The target is a DUF3892 domain-containing protein from Micrococcales.

Target sequence: MWERRITHVRRDRQGVTTHVGMPGVWNETVPEAIKDIENRQKNYYVEWPERRTEVRVVNAFPKYLRTDRDNTPRNNLDDLPTF

Starting nanobody, numbered sequentially: QVQLVESGGGSVQAGGSLRLSCAASGNTSSIVLYGWFRQAPGKEREGVAALLTGSGDTYYADSVKGRFTVSLDNAKNTVYLQMNSLKPEDTALYYCAAHDKEYWSSSDYEEEYDYWGQGTQVTVSA

Backbone model:
């Protein structure tokens, strides 16, 4: 199982995350990342100054990704810079 | 503060087509996602199609992919569901739903859409 560090995201005009990646190295659409997580092909994580956090799939319609830096309800993918 | 009103449901024979409409009114500029759901008798409500308003990207349940198309007319604030090659198993009450960006980033219950229409019945006979 491959581990992938996410450092940046791409968002649409309404602020919804559409891509995840690392500029100049790799990027994927959110649906591609979800497929890889659910097929157990890759794990995704974010590294914060204090610790790393797992990126998880939320089983909604449509499905989406989240990561949790602390115990708040905030989706911390929203804290990443864009590419 | 958004109202959703569905229309266009009805009866059709298998293989036929219908187009559902969902007119959105109120403060629609903050809507980030429209979804179509359906519920057949004795079954749980399921997602059918969804559209992100920012990118225009669309999503479909596997059971309808290639047969149904979701679209948005921004000028009319109306979401459509074009249903082609209808099958008896598509018989259901179809609902339009919407997510508001104000609630999207602040809630663990993003699984539930913020606004729902009353539903429109689609019946497909063999």

All structures and outcomes here were computed, not measured.

## Gly54Thr

Gly54, in the binder's CDR2, hydrogen-bonded through its backbone to target Arg13. The Gly54Thr mutant was classified as strongly affinity-reducing in the prediction. No reliable binding mode emerged. Glycine may allow a backbone shape or close approach that a branched side chain cannot.

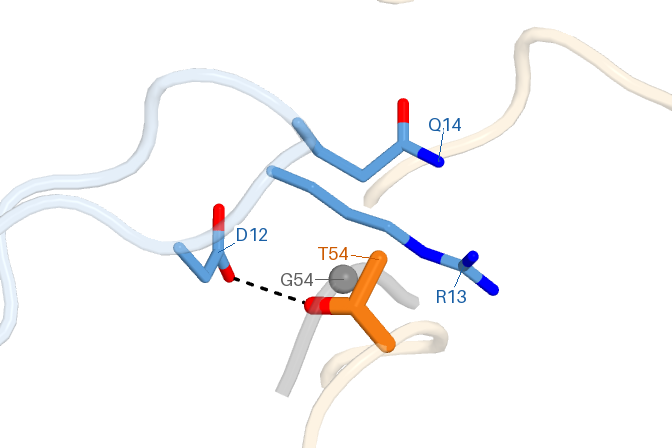
Gly54Thr near target Asp12, Arg13 and Gln14, with the old side chain gray, the new one orange and target residues blue. Dashes in these pictures mark polar contacts in a single prediction; the text counts only contacts that most of the models share.

## Gly54Asp and Ser105Gln

Aspartate replaced the same glycine, and glutamine replaced CDR3 Ser105, which grazed target Asp78. This mutant was predicted to perform far worse than the starting design. It could not be placed confidently, so a charge complementary to Arg13 apparently offered no rescue, although Ser105Gln may have contributed.

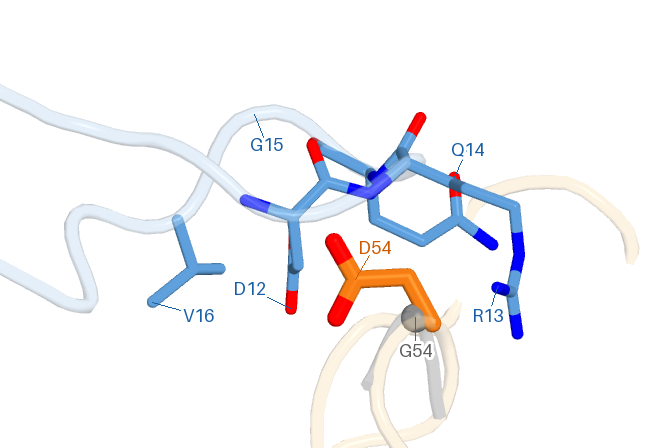
Gly54Asp laid onto the earlier pose, with target Asp12 through Val16.

## Ile31Tyr and Gly54Lys

Gly54 became lysine, while CDR1 Ile31, in marginal contact with target Gln14, became tyrosine. Modelled binding was far weaker than at the start. The pose was again uncertain, and losing glycine was the common thread.

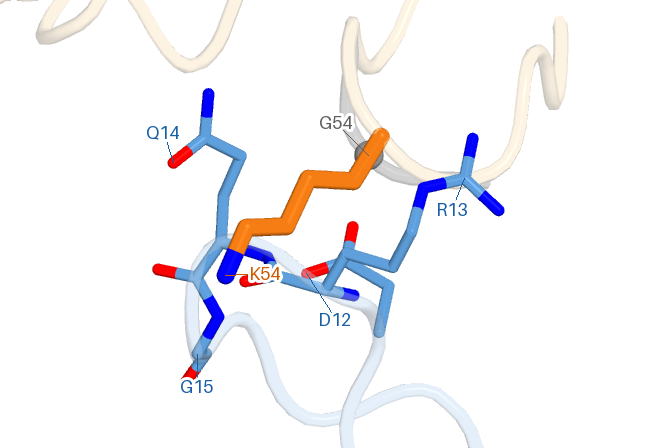
Gly54Lys laid onto the earlier pose, with target Asp12 through Gly15.

## Gly54Arg and Ser55Arg

Arginines replaced Gly54 and Ser55, whose backbones hydrogen-bonded to target Arg13 and Asp12, respectively. With both present, predicted binding appeared greatly diminished. No dependable complex formed. Repulsion from Arg13 was possible, but neutral and acidic replacements had also fared badly, suggesting a need for glycine itself.

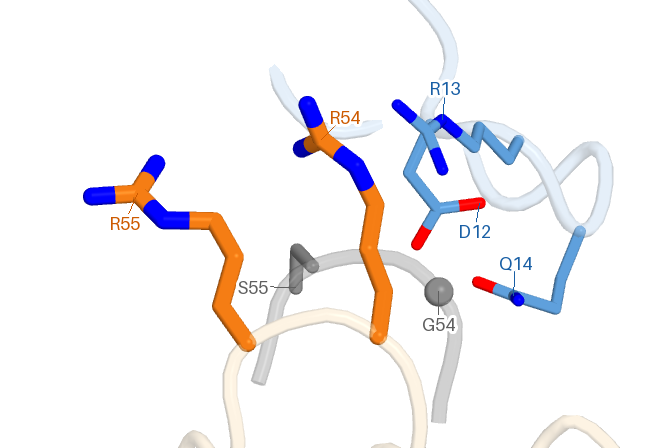
Gly54Arg and Ser55Arg with target Asp12, Arg13 and Gln14.

## Thr53Gln

Thr53 in CDR2 only brushed target Arg13 and Gln14. The prediction classed Thr53Gln as affinity-reducing. Without a trustworthy pose the cause stayed unclear, though threonine may help shape the loop.

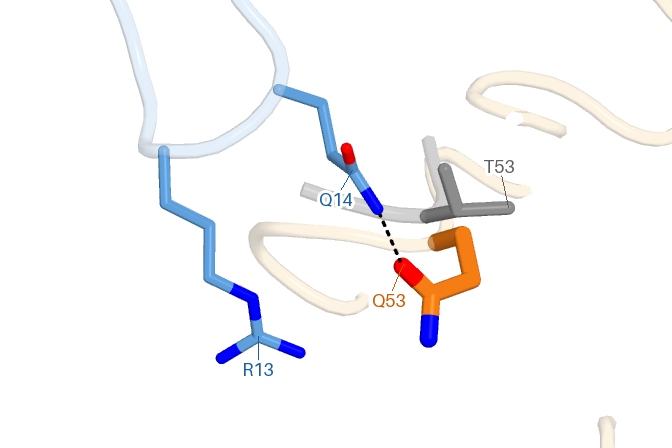
Thr53Gln with target Arg13 and Gln14.

## Leu52Arg

Leu52 in CDR2 rested against target Val16. The Leu52Arg mutant was expected to perform worse than the starting design. Its placement was uncertain, and a charged group probably suited this hydrophobic contact poorly.

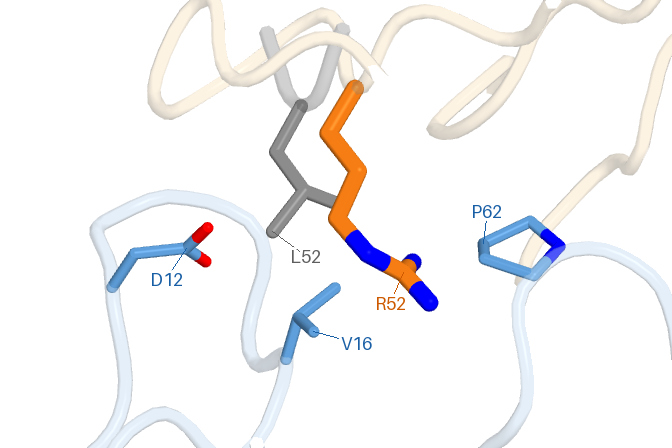
Leu52Arg with target Asp12, Val16 and Pro62.

## Ser55Asn

Asparagine replaced Ser55, the backbone partner of target Asp12. Computed binding was on par with the starting design, which was retained. Asn55 lay against Asp12 without the hydrogen bond, and binder Asp108 lost its salt bridge to target Arg66. Neither interaction seemed indispensable.

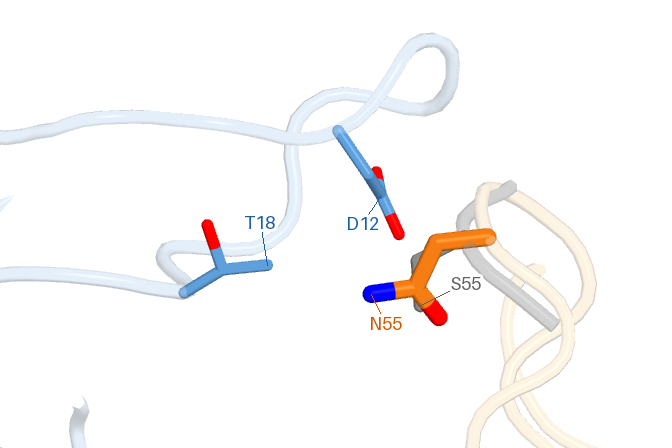
Ser55Asn with target Asp12 and Thr18.

## Ile31Val and His99Ala

Ile31, which skimmed target Gln14, became valine, and CDR3 His99, with no consistent target contact, became alanine. With these mutations, predicted binding appeared enhanced, making this the best design so far.

The pose shifted, and the Val31 backbone hydrogen-bonded to Gln14. Binder Trp104 met target Val16, while binder Glu112 hydrogen-bonded to the backbone of target Phe61. Smaller side chains may have let the loops settle differently, but neither mutation was tested alone. Both were carried forward.

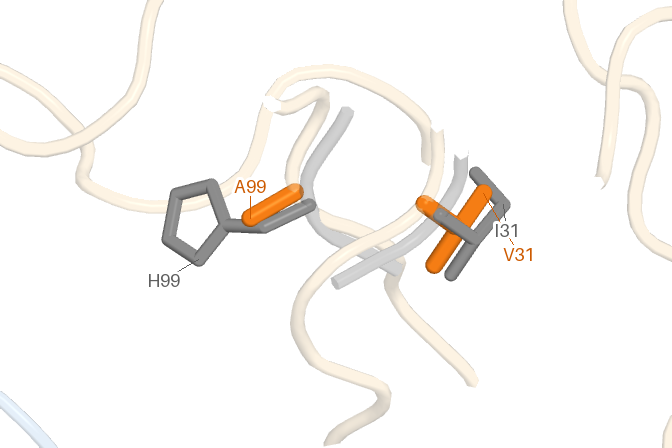
Ile31Val and His99Ala, with no target residue close enough to draw.

## Leu52Met

Methionine replaced Leu52, which leaned on target Val16. The mutant was predicted to be affinity-neutral and was not kept. Met52 preserved that contact, as might be expected of a similarly sized hydrophobic residue. Binder Thr53 gained a hydrogen bond to target Gln14 and binder Ser105 met target Asn75, without evident benefit.

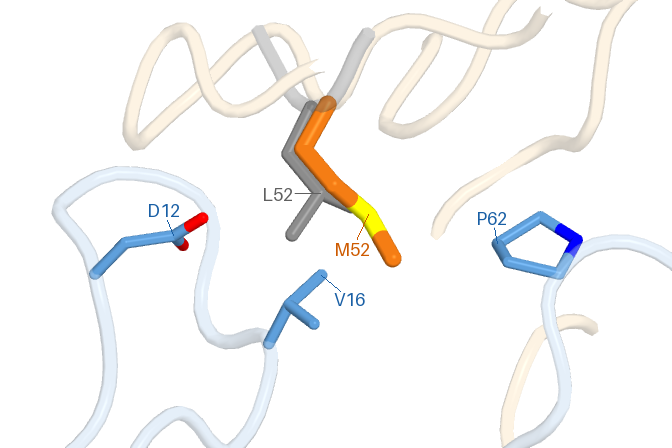
Leu52Met with target Asp12, Val16 and Pro62.

## Ser105Glu and Glu112Leu

In CDR3, Ser105 lightly touched target Pro73 and Asn75, while Glu112 lay against target Ala60 and Tyr64 and hydrogen-bonded to the Phe61 backbone. The Ser105Glu/Glu112Leu mutant was predicted to outperform the best design so far, and both mutations were kept.

Glu105 formed a salt bridge with target Arg74, though near the like-charged Asp78. Leu112 gave up the hydrogen bond but kept the packing, plausibly suiting that nonpolar surface better. Binder Thr53 hydrogen-bonded to target Gln14, and binder Tyr109 gained a backbone hydrogen bond to target Tyr64 and contact with Arg66. Either mutation could have driven the gain.

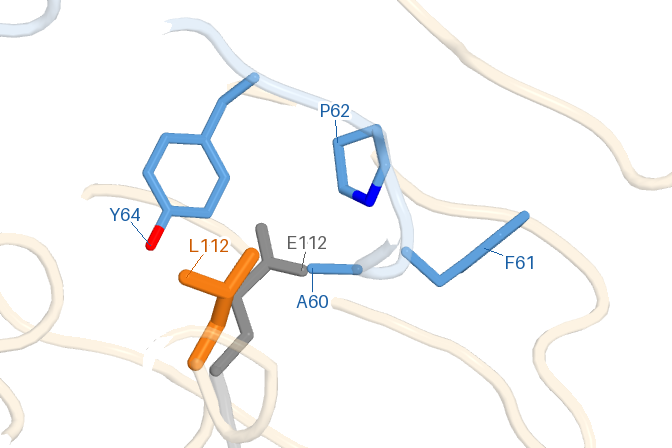
Glu112Leu with target Ala60, Phe61, Pro62 and Tyr64.

## Tyr59Gln and Ser107Ala

CDR2 Tyr59, which sat against target Pro62, became glutamine, and CDR3 Ser107, which grazed target Pro73, became alanine. Modelled binding was far weaker than for the best design so far.

Gln59 still touched Pro62 and hydrogen-bonded to the backbone of target Lys63, while Ala107 stayed peripheral. Binder Ala50 gained contact with Pro62, but Thr53 lost its bond to target Gln14 and Tyr109 its contact with Pro73. The aromatic ring may have mattered more than the added hydrogen bond.

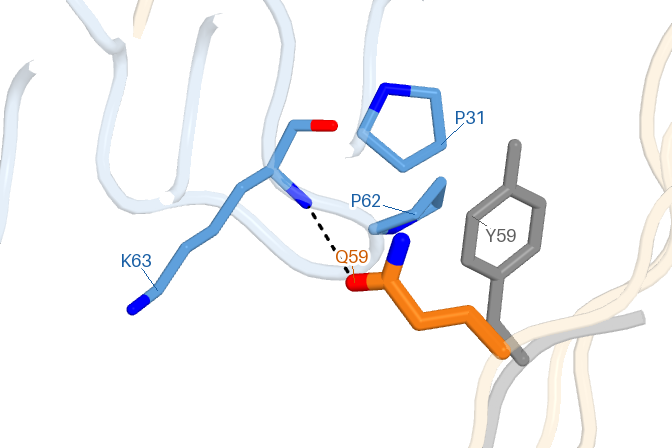
Tyr59Gln with target Pro31, Pro62 and Lys63.

## Tyr59Ala and Leu112Phe

Alanine replaced Tyr59 beside target Pro62, and phenylalanine replaced Leu112 beside target Ala60 and Tyr64. With this pair, predicted binding appeared sharply diminished. No convincing pose remained, and either lost packing at 59 or extra bulk at 112 could have been responsible.

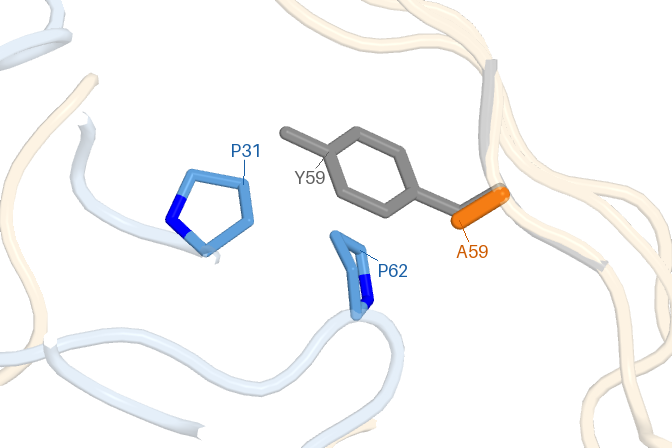
Tyr59Ala laid onto the earlier pose, with target Pro31 and Pro62.

## Val31Leu and Ser55Thr

The backbones of Val31 and Ser55 hydrogen-bonded to target Gln14 and Asp12, respectively. The computed classification for Val31Leu with Ser55Thr was affinity-reducing.

Leu31 kept its bond, whereas Thr55 merely touched Asp12. Binder Lys101 reached target Gly15, but binder Leu52, Thr53 and Tyr109 lost interactions with target Val16, Gln14 and Pro73, respectively. Since Ser55Asn had shed the Asp12 bond harmlessly, these wider losses seemed the likelier cause.

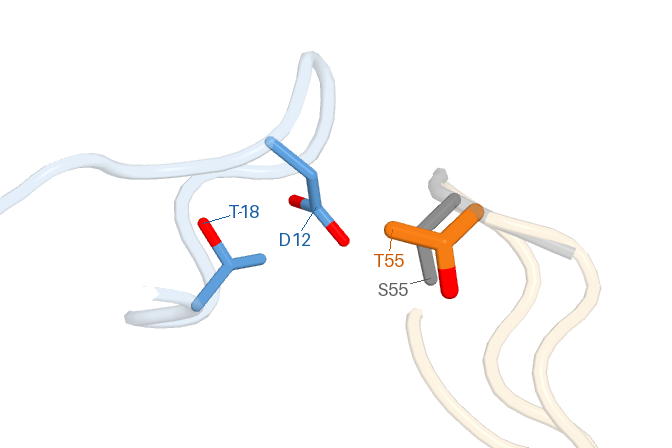
Ser55Thr with target Asp12 and Thr18.

## Leu52Phe

Phenylalanine replaced Leu52 against target Val16. This mutant was predicted to perform better than the best design so far and was carried forward.

Phe52 spanned target Val16 and Pro62, while binder Ala50 gained contact with Pro62 and binder Tyr59 with target Pro31. The ring probably filled a hydrophobic space better than leucine or methionine, outweighing the loss of Thr53's bond to target Gln14 and Tyr109's contact with target Pro73.

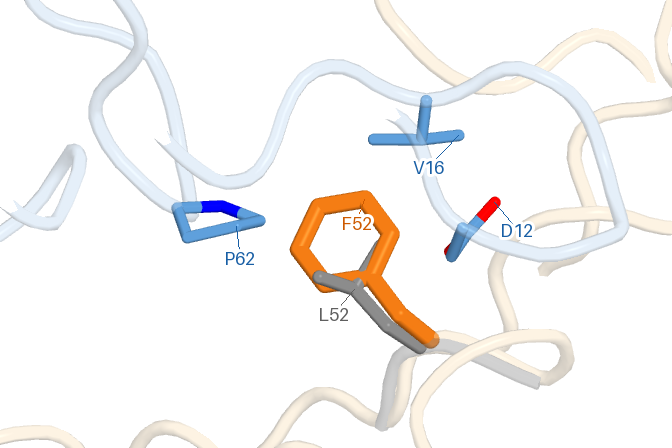
Leu52Phe with target Asp12, Val16 and Pro62.

## Ser107Gly

Ser107, in glancing contact with target Tyr64, Arg66 and Pro73, became glycine. Expected binding matched the best design so far, which stayed unchanged. Gly107 still brushed Arg66 and Pro73, though binder Trp104 lost contact with Tyr64. The serine side chain apparently contributed little.

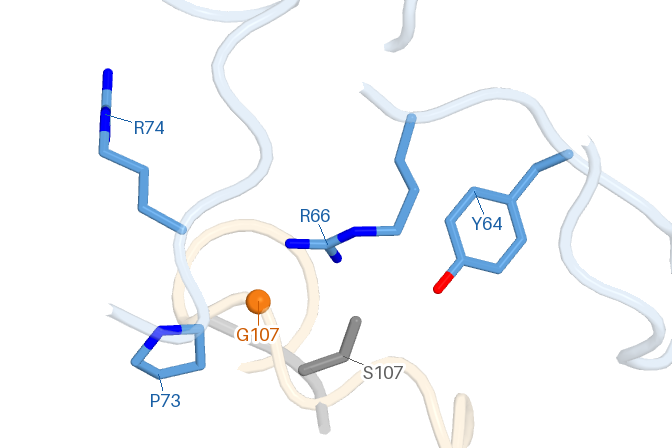
Ser107Gly with target Tyr64, Arg66, Pro73 and Arg74.

## Tyr103Ser and Tyr109Thr

In CDR3, Tyr103 had no persistent target contact, while Tyr109 rested on target Arg66 and hydrogen-bonded through its backbone to target Tyr64. With Tyr103Ser and Tyr109Thr, predicted binding appeared unaffected, and neither was kept.

Thr109 retained the backbone bond but not the packing. New hydrogen bonds from binder Thr53 to target Gln14 and from the Ser107 backbone to Arg66, plus binder Asp108 touching target Pro73, may have compensated.

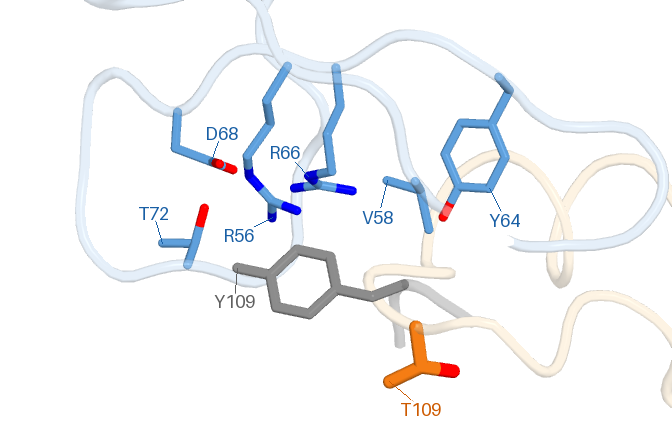
Tyr109Thr with target Arg56, Val58, Tyr64, Arg66, Asp68 and Thr72.

## Leu112Phe

Leu112, nestled against target Ala60 and Tyr64, was changed alone to phenylalanine. The prediction classed this as strongly affinity-reducing. Phe112 kept both partners, but binder Trp104 lost Tyr64. That modest change hardly explained the drop, though the ring may have been too bulky. This mutation could also have accounted for the earlier result with Tyr59Ala.

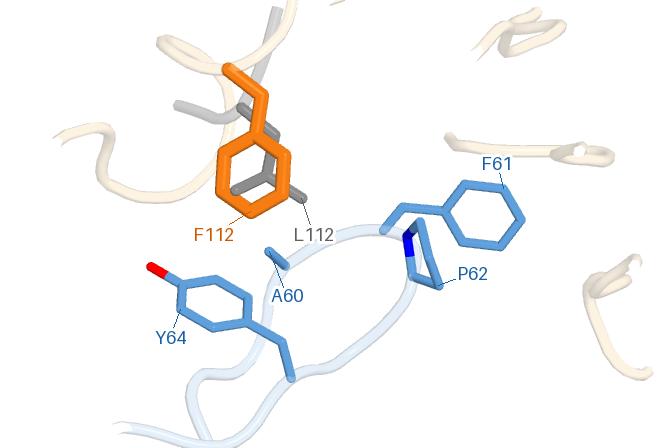
Leu112Phe with target Ala60, Phe61, Pro62 and Tyr64.

## Ser29Asp and Leu112Phe

Leu112Phe was paired with aspartate at CDR1 Ser29, whose backbone hydrogen-bonded to target Gln14. The mutant was predicted to perform far worse than the best design so far. Both positions kept their contacts, while binder Tyr109 lost target Arg66. Given its effect alone, Phe112 was the likely cause.

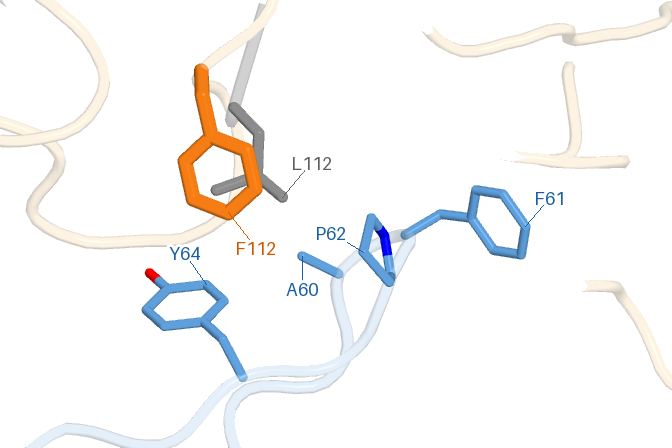
Leu112Phe in the double mutant, with target Ala60, Phe61, Pro62 and Tyr64.

## What the predictions favor

The best design overall carried Ile31Val, Leu52Phe, His99Ala, Ser105Glu and Glu112Leu. It had a confidently modelled interface and was predicted to bind far better than the start.

Final sequence: QVQLVESGGGSVQAGGSLRLSCAASGNTSSVVLYGWFRQAPGKEREGVAALFTGSGDTYYADSVKGRFTVSLDNAKNTVYLQMNSLKPEDTALYYCAAADKEYWESSDYEELYDYWGQGTQVTVSA

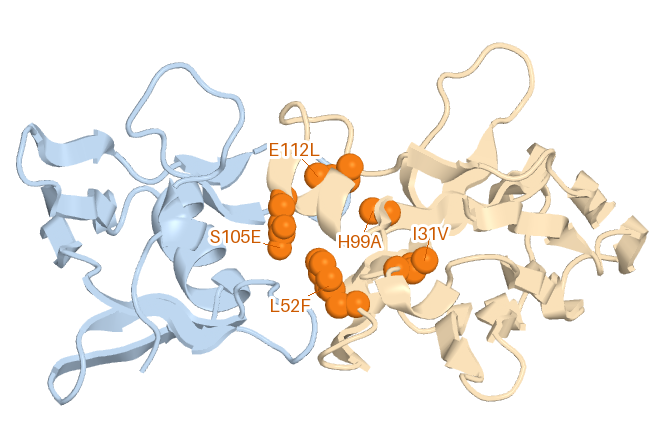
The final complex, with the target pale blue, the binder pale orange and side chains that differ from the start as orange spheres.

The predictions favor hydrophobic coverage of target Val16 and the Ala60 to Tyr64 stretch. On the binder, that means phenylalanine at 52, leucine at 112 and probably tyrosine at 59, supported by Val32, Leu33, Phe37, Ala50 and Trp104. Hydrogen bonds complete the interface: from the backbones of binder 29 and 31 to target Gln14, 55 to Asp12 and 109 to Tyr64, and from binder Tyr113 to the backbone of target Phe61.

Smaller residues at 31 and 99 were favored as a pair. Glu105 was favored only alongside Leu112, and its salt bridge was not among the final contacts. Positions 103, 107 and 109 appeared tolerant. The predictions argue against replacing Gly54, putting arginine at 52 or glutamine at 53, or enlarging Leu112 to phenylalanine.